# A nanobody against a DUF1858 protein

A tryptophan in a loop just past a helix marked the site on this target, a DUF1858 domain-containing protein from Coprobacillaceae. The binder was a 122-residue nanobody. All structures and effects described here were model-based predictions, and none was tested experimentally.

Target sequence (possibly one domain of the protein): MNVVDFNMIVEINELLKEHNIDYNVHTIGGCASCGLELKQLGNDYPLDDIITLINQYLSTKWLKVIPQDDNPFYLIVLSKFD

Starting nanobody: QVQLQESGGGSVQAGGSLTLSCAASGYTDGLYVMGWFRQAPGKENEGVAAISSDIGVITYADSVKGRFTISRDNAKDTVYLRMNSLKPEDTAIYYCASLYSRRYYYDSKMYWGQGTQVTVSS

Structure prediction before any mutation:
Amino acid sequence: MNVVDFNMIVEINELLKEHNIDYNVHTIGGCASCGLELKQLGNDYPLDDIITLINQYLSTKWLKVIPQDDNPFYLIVLSKFD
Amino acid sequence: QVQLQESGGGSVQAGGSLTLSCAASGYTDGLYVMGWFRQAPGKENEGVAAISSDIGVITYADSVKGRFTISRDNAKDTVYLRMNSLKPEDTAIYYCASLYSRRYYYDSKMYWGQGTQVTVSS
Repeated sequence: MNVVDFNMIVEINELLKEHNIDYNVHTIGGCASCGLELKQLGNDYPLDDIITLINQYLSTKWLKVIPQDDNPFYLIVLSKFD
Repeated sequence: QVQLQESGGGSVQAGGSLTLSCAASGYTDGLYVMGWFRQAPGKENEGVAAISSDIGVITYADSVKGRFTISRDNAKDTVYLRMNSLKPEDTAIYYCASLYSRRYYYDSKMYWGQGTQVTVSS
């Protein structure tokens, strides 16, 4: 079972920076639940485009994220087997 | 429906090279990633390499880094796996795989090819 690890978070944040997107992802509470929080650091950027870009990276690891219904800054991590 | 067709498998001696191809057909507009898995007898499927459709992010399994290269054509419906410095442990059935999505993530679906045998003799 694949999960998002610290190296993947670093690579996602480098990808966002390379695309001039002033947002980062962080783990939620550092717990075993595989959730990510998207944090805005600067200018607004369309959330759907940010999530699509993150999924360009995660899909090569056969993972994806989807925004939580009540708070789209909270991202649920799913595997290709979900 | 998306269909994936592998080609290029065969037998080589250790140290040799092979290139696999996988052509996608059907409704390919939403293919989000294409890549390769392999299964040796008595073992579970192992992801080998994958490339994303839009920006070309590439991932390799640690066991093949530096030896295998994934690429895709300009139309983004064919991917290639160039396998150099082949070892007997690379012997497996190689499956092309693709993740399809309509950009909203909820309807992701996995597609598999029929597989192509690669045999590396020592």

Residues were numbered sequentially along each chain, without antibody numbering. The tryptophan, the target's W62, lay against the binder's V33, F37, A50, A97, L99 and M110. Each step made one or more swaps in the parent sequence, meaning the best design up to that point.

## CDR2, CDR3 and the target helix

Step 1 combined S52→T in CDR2 with Y106→D in CDR3. The binder's S52 had hydrogen-bonded to the target's Q56, and Y106 had rested on the target's I66. The variant had lower predicted affinity than the parent sequence, and its placement was uncertain. A branched side chain may have crowded position 52, or aspartate may have been a poor partner for isoleucine.

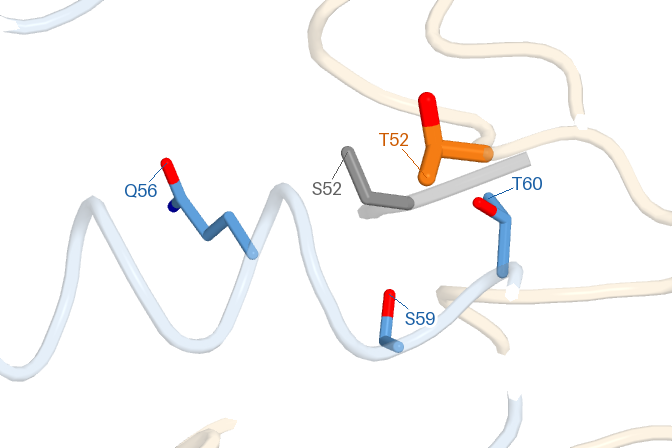
S52→T beside target Q56, S59 and T60, with the old side chain gray, the new one orange and target residues blue. Each close-up shows one of several predicted models, with close polar atoms joined by dashes; a bond that most other predictions lack is treated as absent in the text.

Step 2 made I55→Y in CDR2, where the isoleucine had touched the target's L15 and Q56 and hydrogen-bonded to Q56 through its backbone. Once tyrosine was in the sequence, predicted affinity was lower. No reliable pose emerged, perhaps because the ring was too large for the space along the helix.

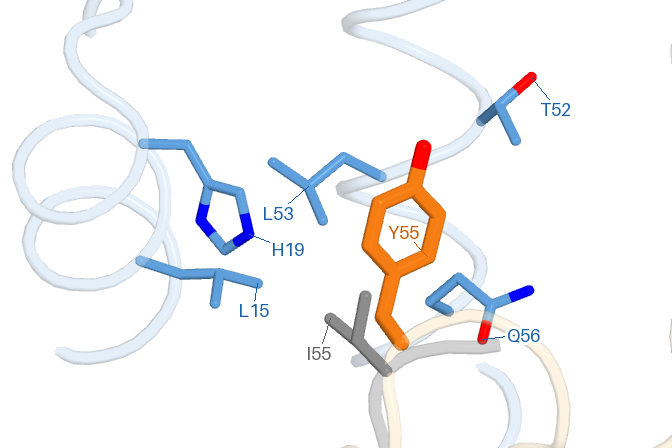
I55→Y near target L15, H19, T52, L53 and Q56.

Step 3 paired S52→N with K109→D in CDR3. The serine had bonded to the target's Q56, while the lysine had no lasting contact. Given these swaps, the model expected improved binding, and both were carried forward. The binder's N52 hydrogen-bonded to the target's S59 and Q56 backbone, while D109 made no steady contact. The binder's T59 also gained a bond to the target's K61, though CDR2 lost contact with the target's L15 and Y57. The amide's longer reach plausibly helped, but the swaps were never separated.

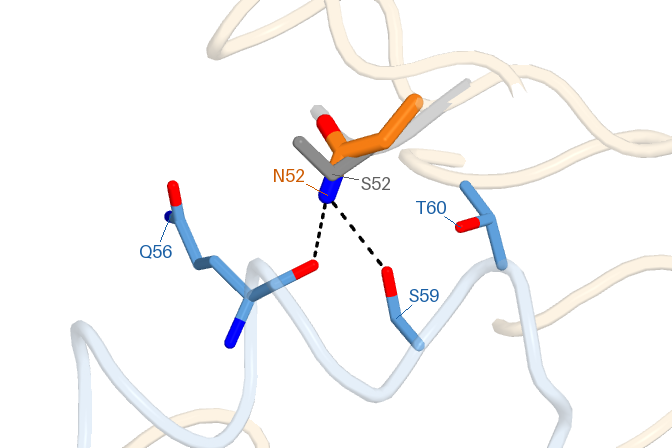
S52→N beside target Q56, S59 and T60.

Step 4 tried N52→W and Y106→T. The asparagine had bonded to the target's Q56 and S59, and the tyrosine had covered the target's I51, N55 and I66. The binder bearing both was predicted to stick far worse than the parent sequence, and could not be placed with confidence. Tryptophan probably overfilled a small polar site, and threonine offered much less surface than tyrosine.

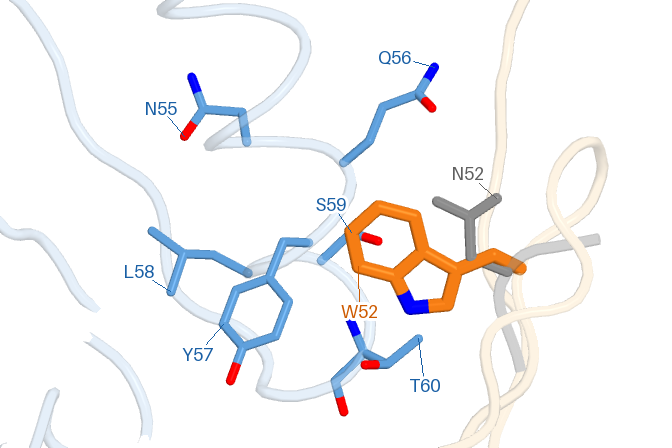
N52→W laid onto the earlier pose, with target N55, Q56, Y57, L58, S59 and T60.

## Around the target's T60 and W62

Step 5 made V57→S in CDR2 and Y105→H in CDR3. The valine had leaned on the target's T60, and the tyrosine had lain against the target's T52 and Q56, hydrogen-bonding to the latter. The pair seemed to leave predicted affinity intact and was not kept. The serine only grazed T60 and the histidine had no steady partner, suggesting that neither original contact was essential.

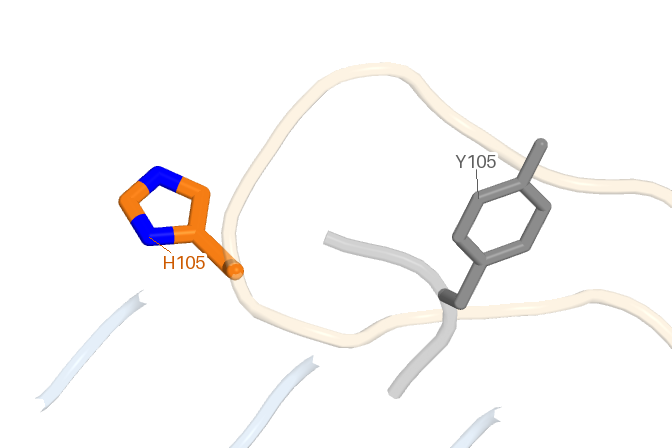
Y105→H with the old binder laid onto the new pose and no target residue close enough to draw.

Step 6 combined I51→V in CDR2 with S98→T in CDR3. The old residues had only brushed the target's T60 and W62, respectively. Under these swaps, predicted binding was about the same, and the parent sequence stayed. Valine still brushed T60, while threonine made no lasting contact. Such modest changes at marginal positions probably mattered little.

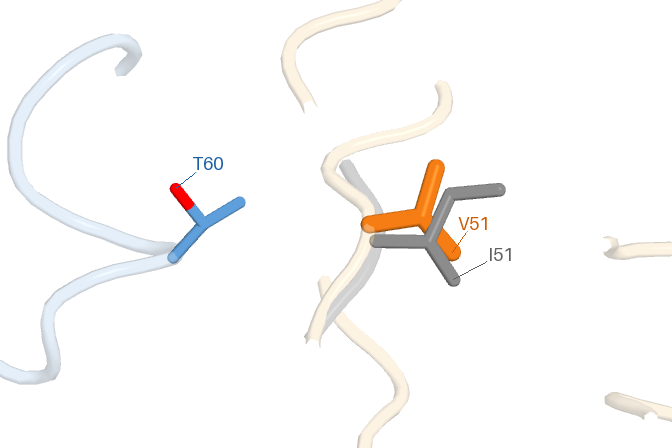
The binder's I51→V near target T60.

Step 7 made A50→L alone, at a CDR2 alanine that had sat against the target's T60 and W62. The variant had far lower predicted affinity than the parent sequence and no dependable pose. The likely reason was size: a methyl group fitted here, whereas leucine would have pushed the surfaces apart.

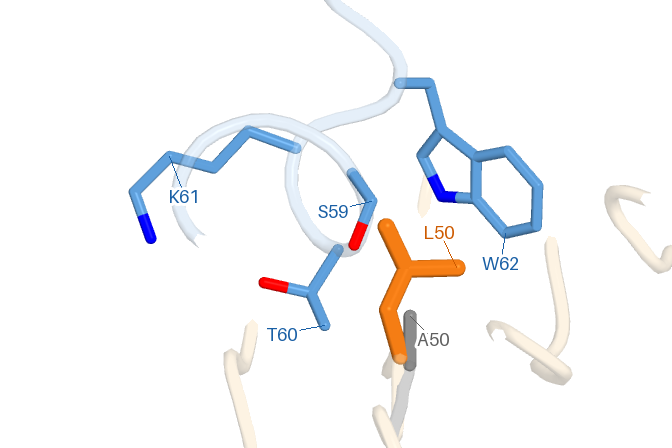
A50→L laid onto the earlier pose, with target S59, T60, K61 and W62.

Step 8 joined Y32→F in CDR1 to L99→R in CDR3. The tyrosine had touched the target's S59, and the leucine the target's S59, W62 and K80. With both in the sequence, computed affinity dropped and the pose became uncertain. Arginine would have brought positive charge close to K80 in place of a nonpolar contact, although the lost tyrosine hydroxyl could also have mattered.

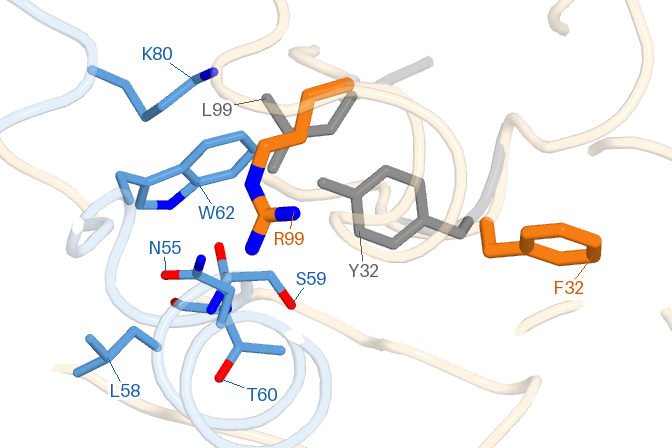
L99→R and Y32→F laid onto the earlier pose, with target N55, L58, S59, T60, W62 and K80.

Step 9 changed CDR2 neighbors with I58→T and T59→E. The isoleucine had skimmed the target's T60, while the threonine had fitted against and hydrogen-bonded to the target's T60 and K61. Given this pair, the model expected diminished binding and settled on no clear pose. Glutamate could in principle have paired with K61, but may have been too long to preserve threonine's close fit.

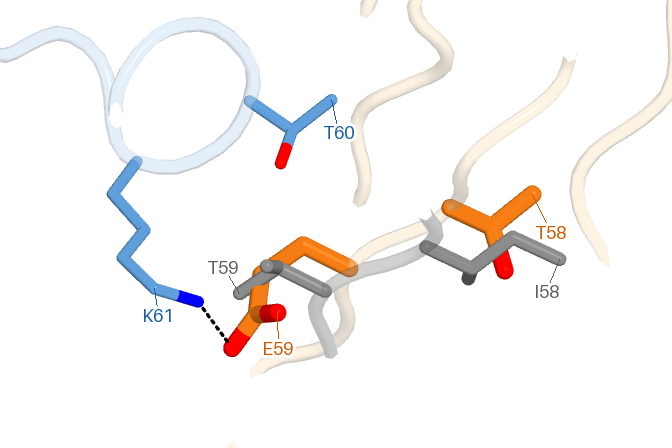
T59→E and I58→T beside target T60 and K61.

## Facing the target's Q56 and S59

Step 10 combined N52→L with Y105→H. The asparagine had bonded to the target's Q56 and S59, and the tyrosine had contacted the target's T52 and Q56. The binder bearing these swaps was predicted to stick far worse than the parent sequence, with no trustworthy placement. Since the histidine had been tolerated in step 5, suspicion fell on leucine, which resembles asparagine in size but cannot make its side-chain hydrogen bonds.

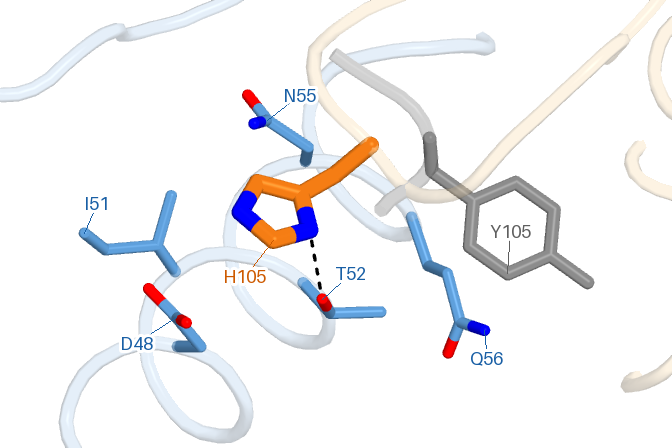
Y105→H near target D48, I51, T52, N55 and Q56.

Step 11 made D54→V in CDR2, where the aspartate by then only grazed the target's Q56. The swap seemed to enhance predicted affinity and entered the parent sequence. Valine nestled against Q56, and the target's K80 gained hydrogen bonds from the binder's Y32 and Y105 backbone, while Y105 lost its bond to Q56. A compact nonpolar group probably suited the spot better than a charge with no partner.

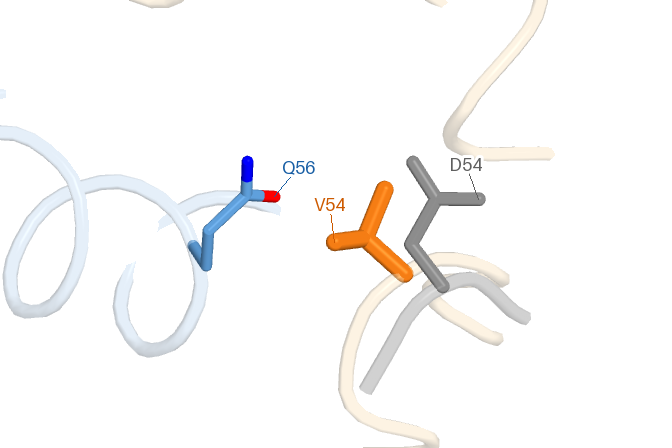
D54→V beside target Q56.

Step 12 tried V33→I in CDR1 with I51→T in CDR2. The valine had pressed against the target's S59 and W62, and the binder's I51 had lightly touched the target's T60. Under these swaps, predicted binding was far worse and the pose unresolved. The extra carbon may have crowded W62. Alternatively, position 51, which had accepted valine, may have needed a nonpolar residue to support CDR2.

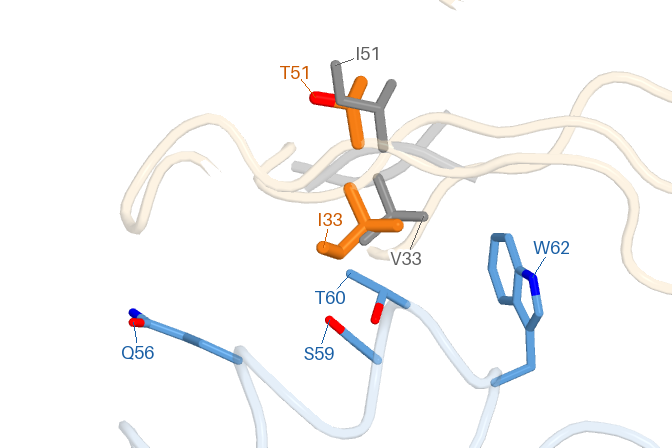
The binder's V33→I and I51→T near target Q56, S59, T60 and W62.

## The CDR1 and CDR3 rim

Step 13 made D29→K in CDR1 and S101→F in CDR3, replacing residues with no steady hold on the target. The variant had lower predicted affinity than the parent sequence. Neither new residue made a lasting contact, so the contacts did not explain the drop.

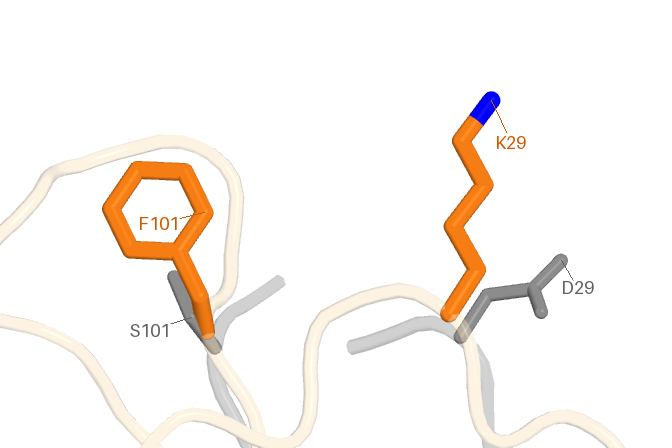
D29→K and S101→F, with no target residue close enough to draw.

Step 14 made S108→G, at a CDR3 serine that had hydrogen-bonded to the target's K80. Once glycine was in place, predicted affinity was essentially unchanged, and the swap was not kept. Glycine bonded to K80 through its backbone, and the binder's D107 formed a salt bridge with the target's K64, but the binder's Y32 and Y105 lost their bonds to K80. These changes may have canceled out.

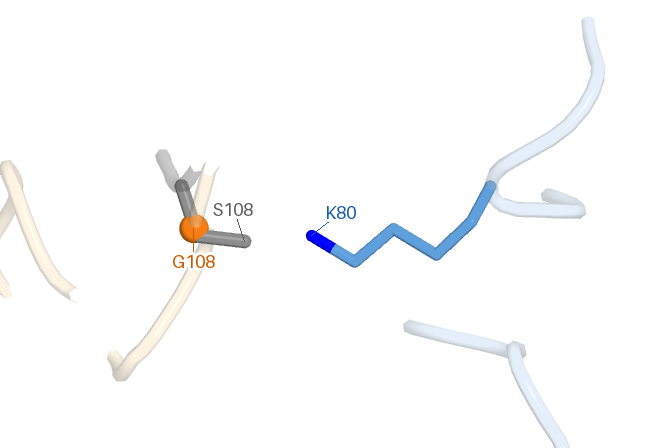
S108→G beside target K80.

Step 15 paired Y100→E with S101→F, at CDR3 positions lacking steady target contact. Given these swaps, the model expected roughly unaltered binding, and the parent sequence stayed. Neither new side chain engaged the target. The binder's Y106 gained a backbone bond to the target's K64, while its Y32 lost the bond to K80. Phenylalanine's tolerance here hinted that D29→K had been the problem in step 13, though the backgrounds differed.

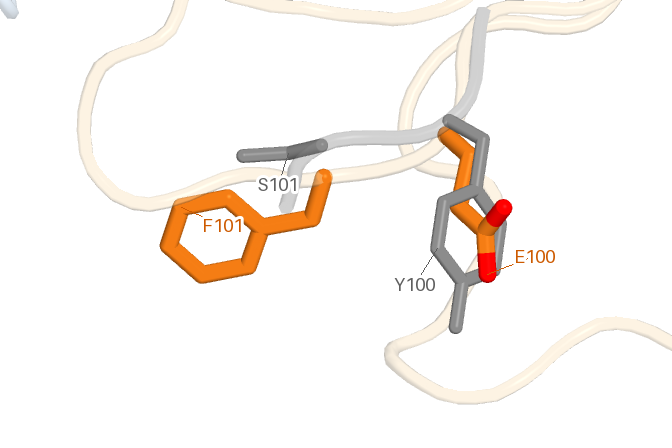
S101→F and Y100→E, with no target residue close enough to draw.

## The loops along and beside the helix

Step 16 combined V54→Q with Y106→R. The valine had rested on the target's Q56, and the tyrosine had lightly touched the target's N55, K64, V65 and K80. The binder bearing both was predicted to stick far worse than the parent sequence, and it took a different pose. Glutamine just reached the target's D49, and arginine had no steady partner. Lost nonpolar contact or repulsion from the target's lysines could have contributed.

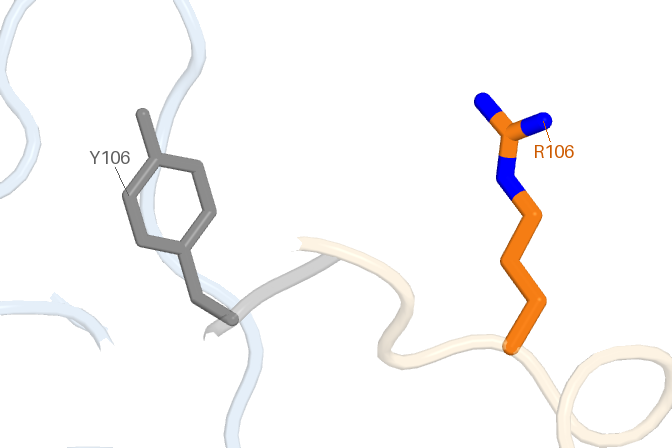
Y106→R with the old binder laid onto the new pose and no target residue close enough to draw.

Step 17 made N52→R and Y105→Q. The asparagine had bonded to the target's Q56 and S59, while the tyrosine had lain on the target's T52 and Q56 and bonded to K80 through its backbone. The pair seemed to diminish predicted affinity sharply, leaving no convincing pose. Arginine was probably too long for a site that had suited serine and asparagine, although glutamine could have shared the blame.

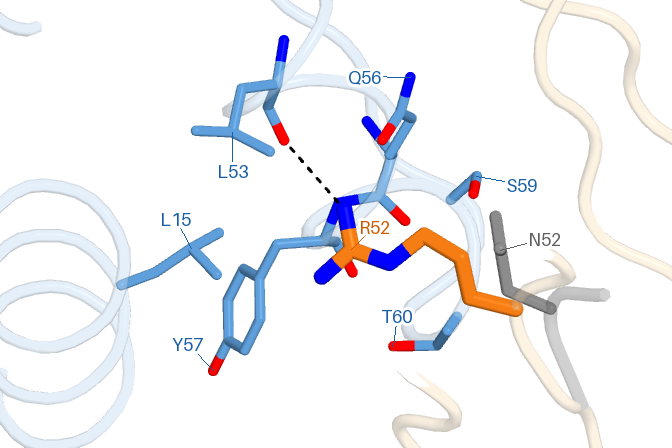
N52→R among target L15, L53, Q56, Y57, S59 and T60.

Step 18 paired L31→I in CDR1 with Y100→E in CDR3, where neither old residue had a lasting target contact. Under these swaps, predicted binding was better, and both were kept. The new residues also made no steady contact, but the binder's Y104 now lay against and hydrogen-bonded to the target's D48. The binder's Y32 touched the target's S59 and gave up its bond to K80. An indirect shift of the loops was plausible, but neither swap could be credited alone.

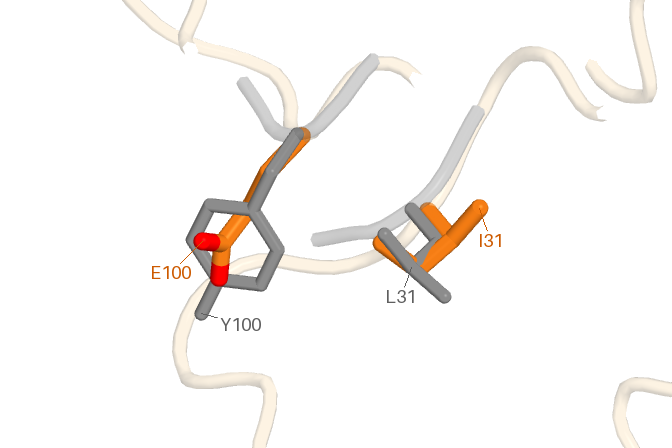
L31→I and Y100→E, with no target residue close enough to draw.

## What the target wanted

The best design came from step 18 and carried L31→I, S52→N, D54→V, Y100→E and K109→D. It was predicted to bind far better than the starting nanobody, with moderate confidence in the modelled interface.

Final nanobody: QVQLQESGGGSVQAGGSLTLSCAASGYTDGIYVMGWFRQAPGKENEGVAAINSVIGVITYADSVKGRFTISRDNAKDTVYLRMNSLKPEDTAIYYCASLESRRYYYDSDMYWGQGTQVTVSS

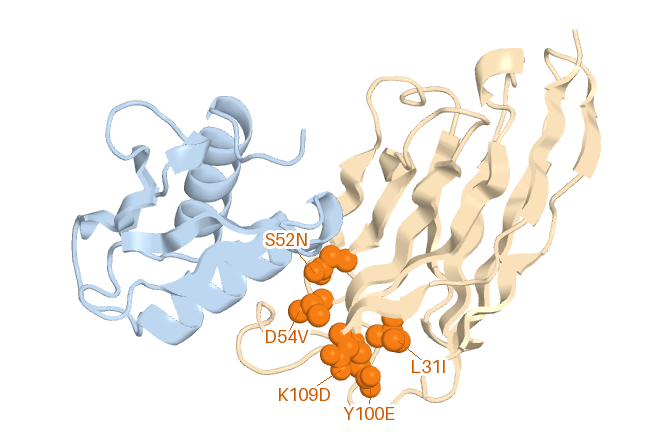
The final complex, with the target pale blue, the binder pale orange and side chains that differ from the start as orange spheres.

The predictions favored a close, nonpolar fit around the target's W62, supplied by the binder's V33, F37, A50, L99 and M110, with F37, M110 and W112 also meeting the target's F81. Along the helix, they favored a small polar residue at binder position 52, with asparagine bonding to the target's Q56 and S59. Aliphatic residues at binder positions 54 and 55 suited Q56, and threonine at 59 suited the target's T60 and K61.

In CDR3, the favored design placed Y104 at the target's D48 and Y106 across the target's I51, N55, K64, I66 and P67. Binder positions 57, 105 and 108 appeared more forgiving.

The clearest things to avoid were leucine at binder position 50 and tyrosine at 55, each predicted to weaken binding on its own. On the less certain evidence of paired swaps, the predictions also disfavored bulky, branched or nonpolar residues at 52, added bulk at 33, charge at 59 or 99, and loss of the aromatic ring at 106.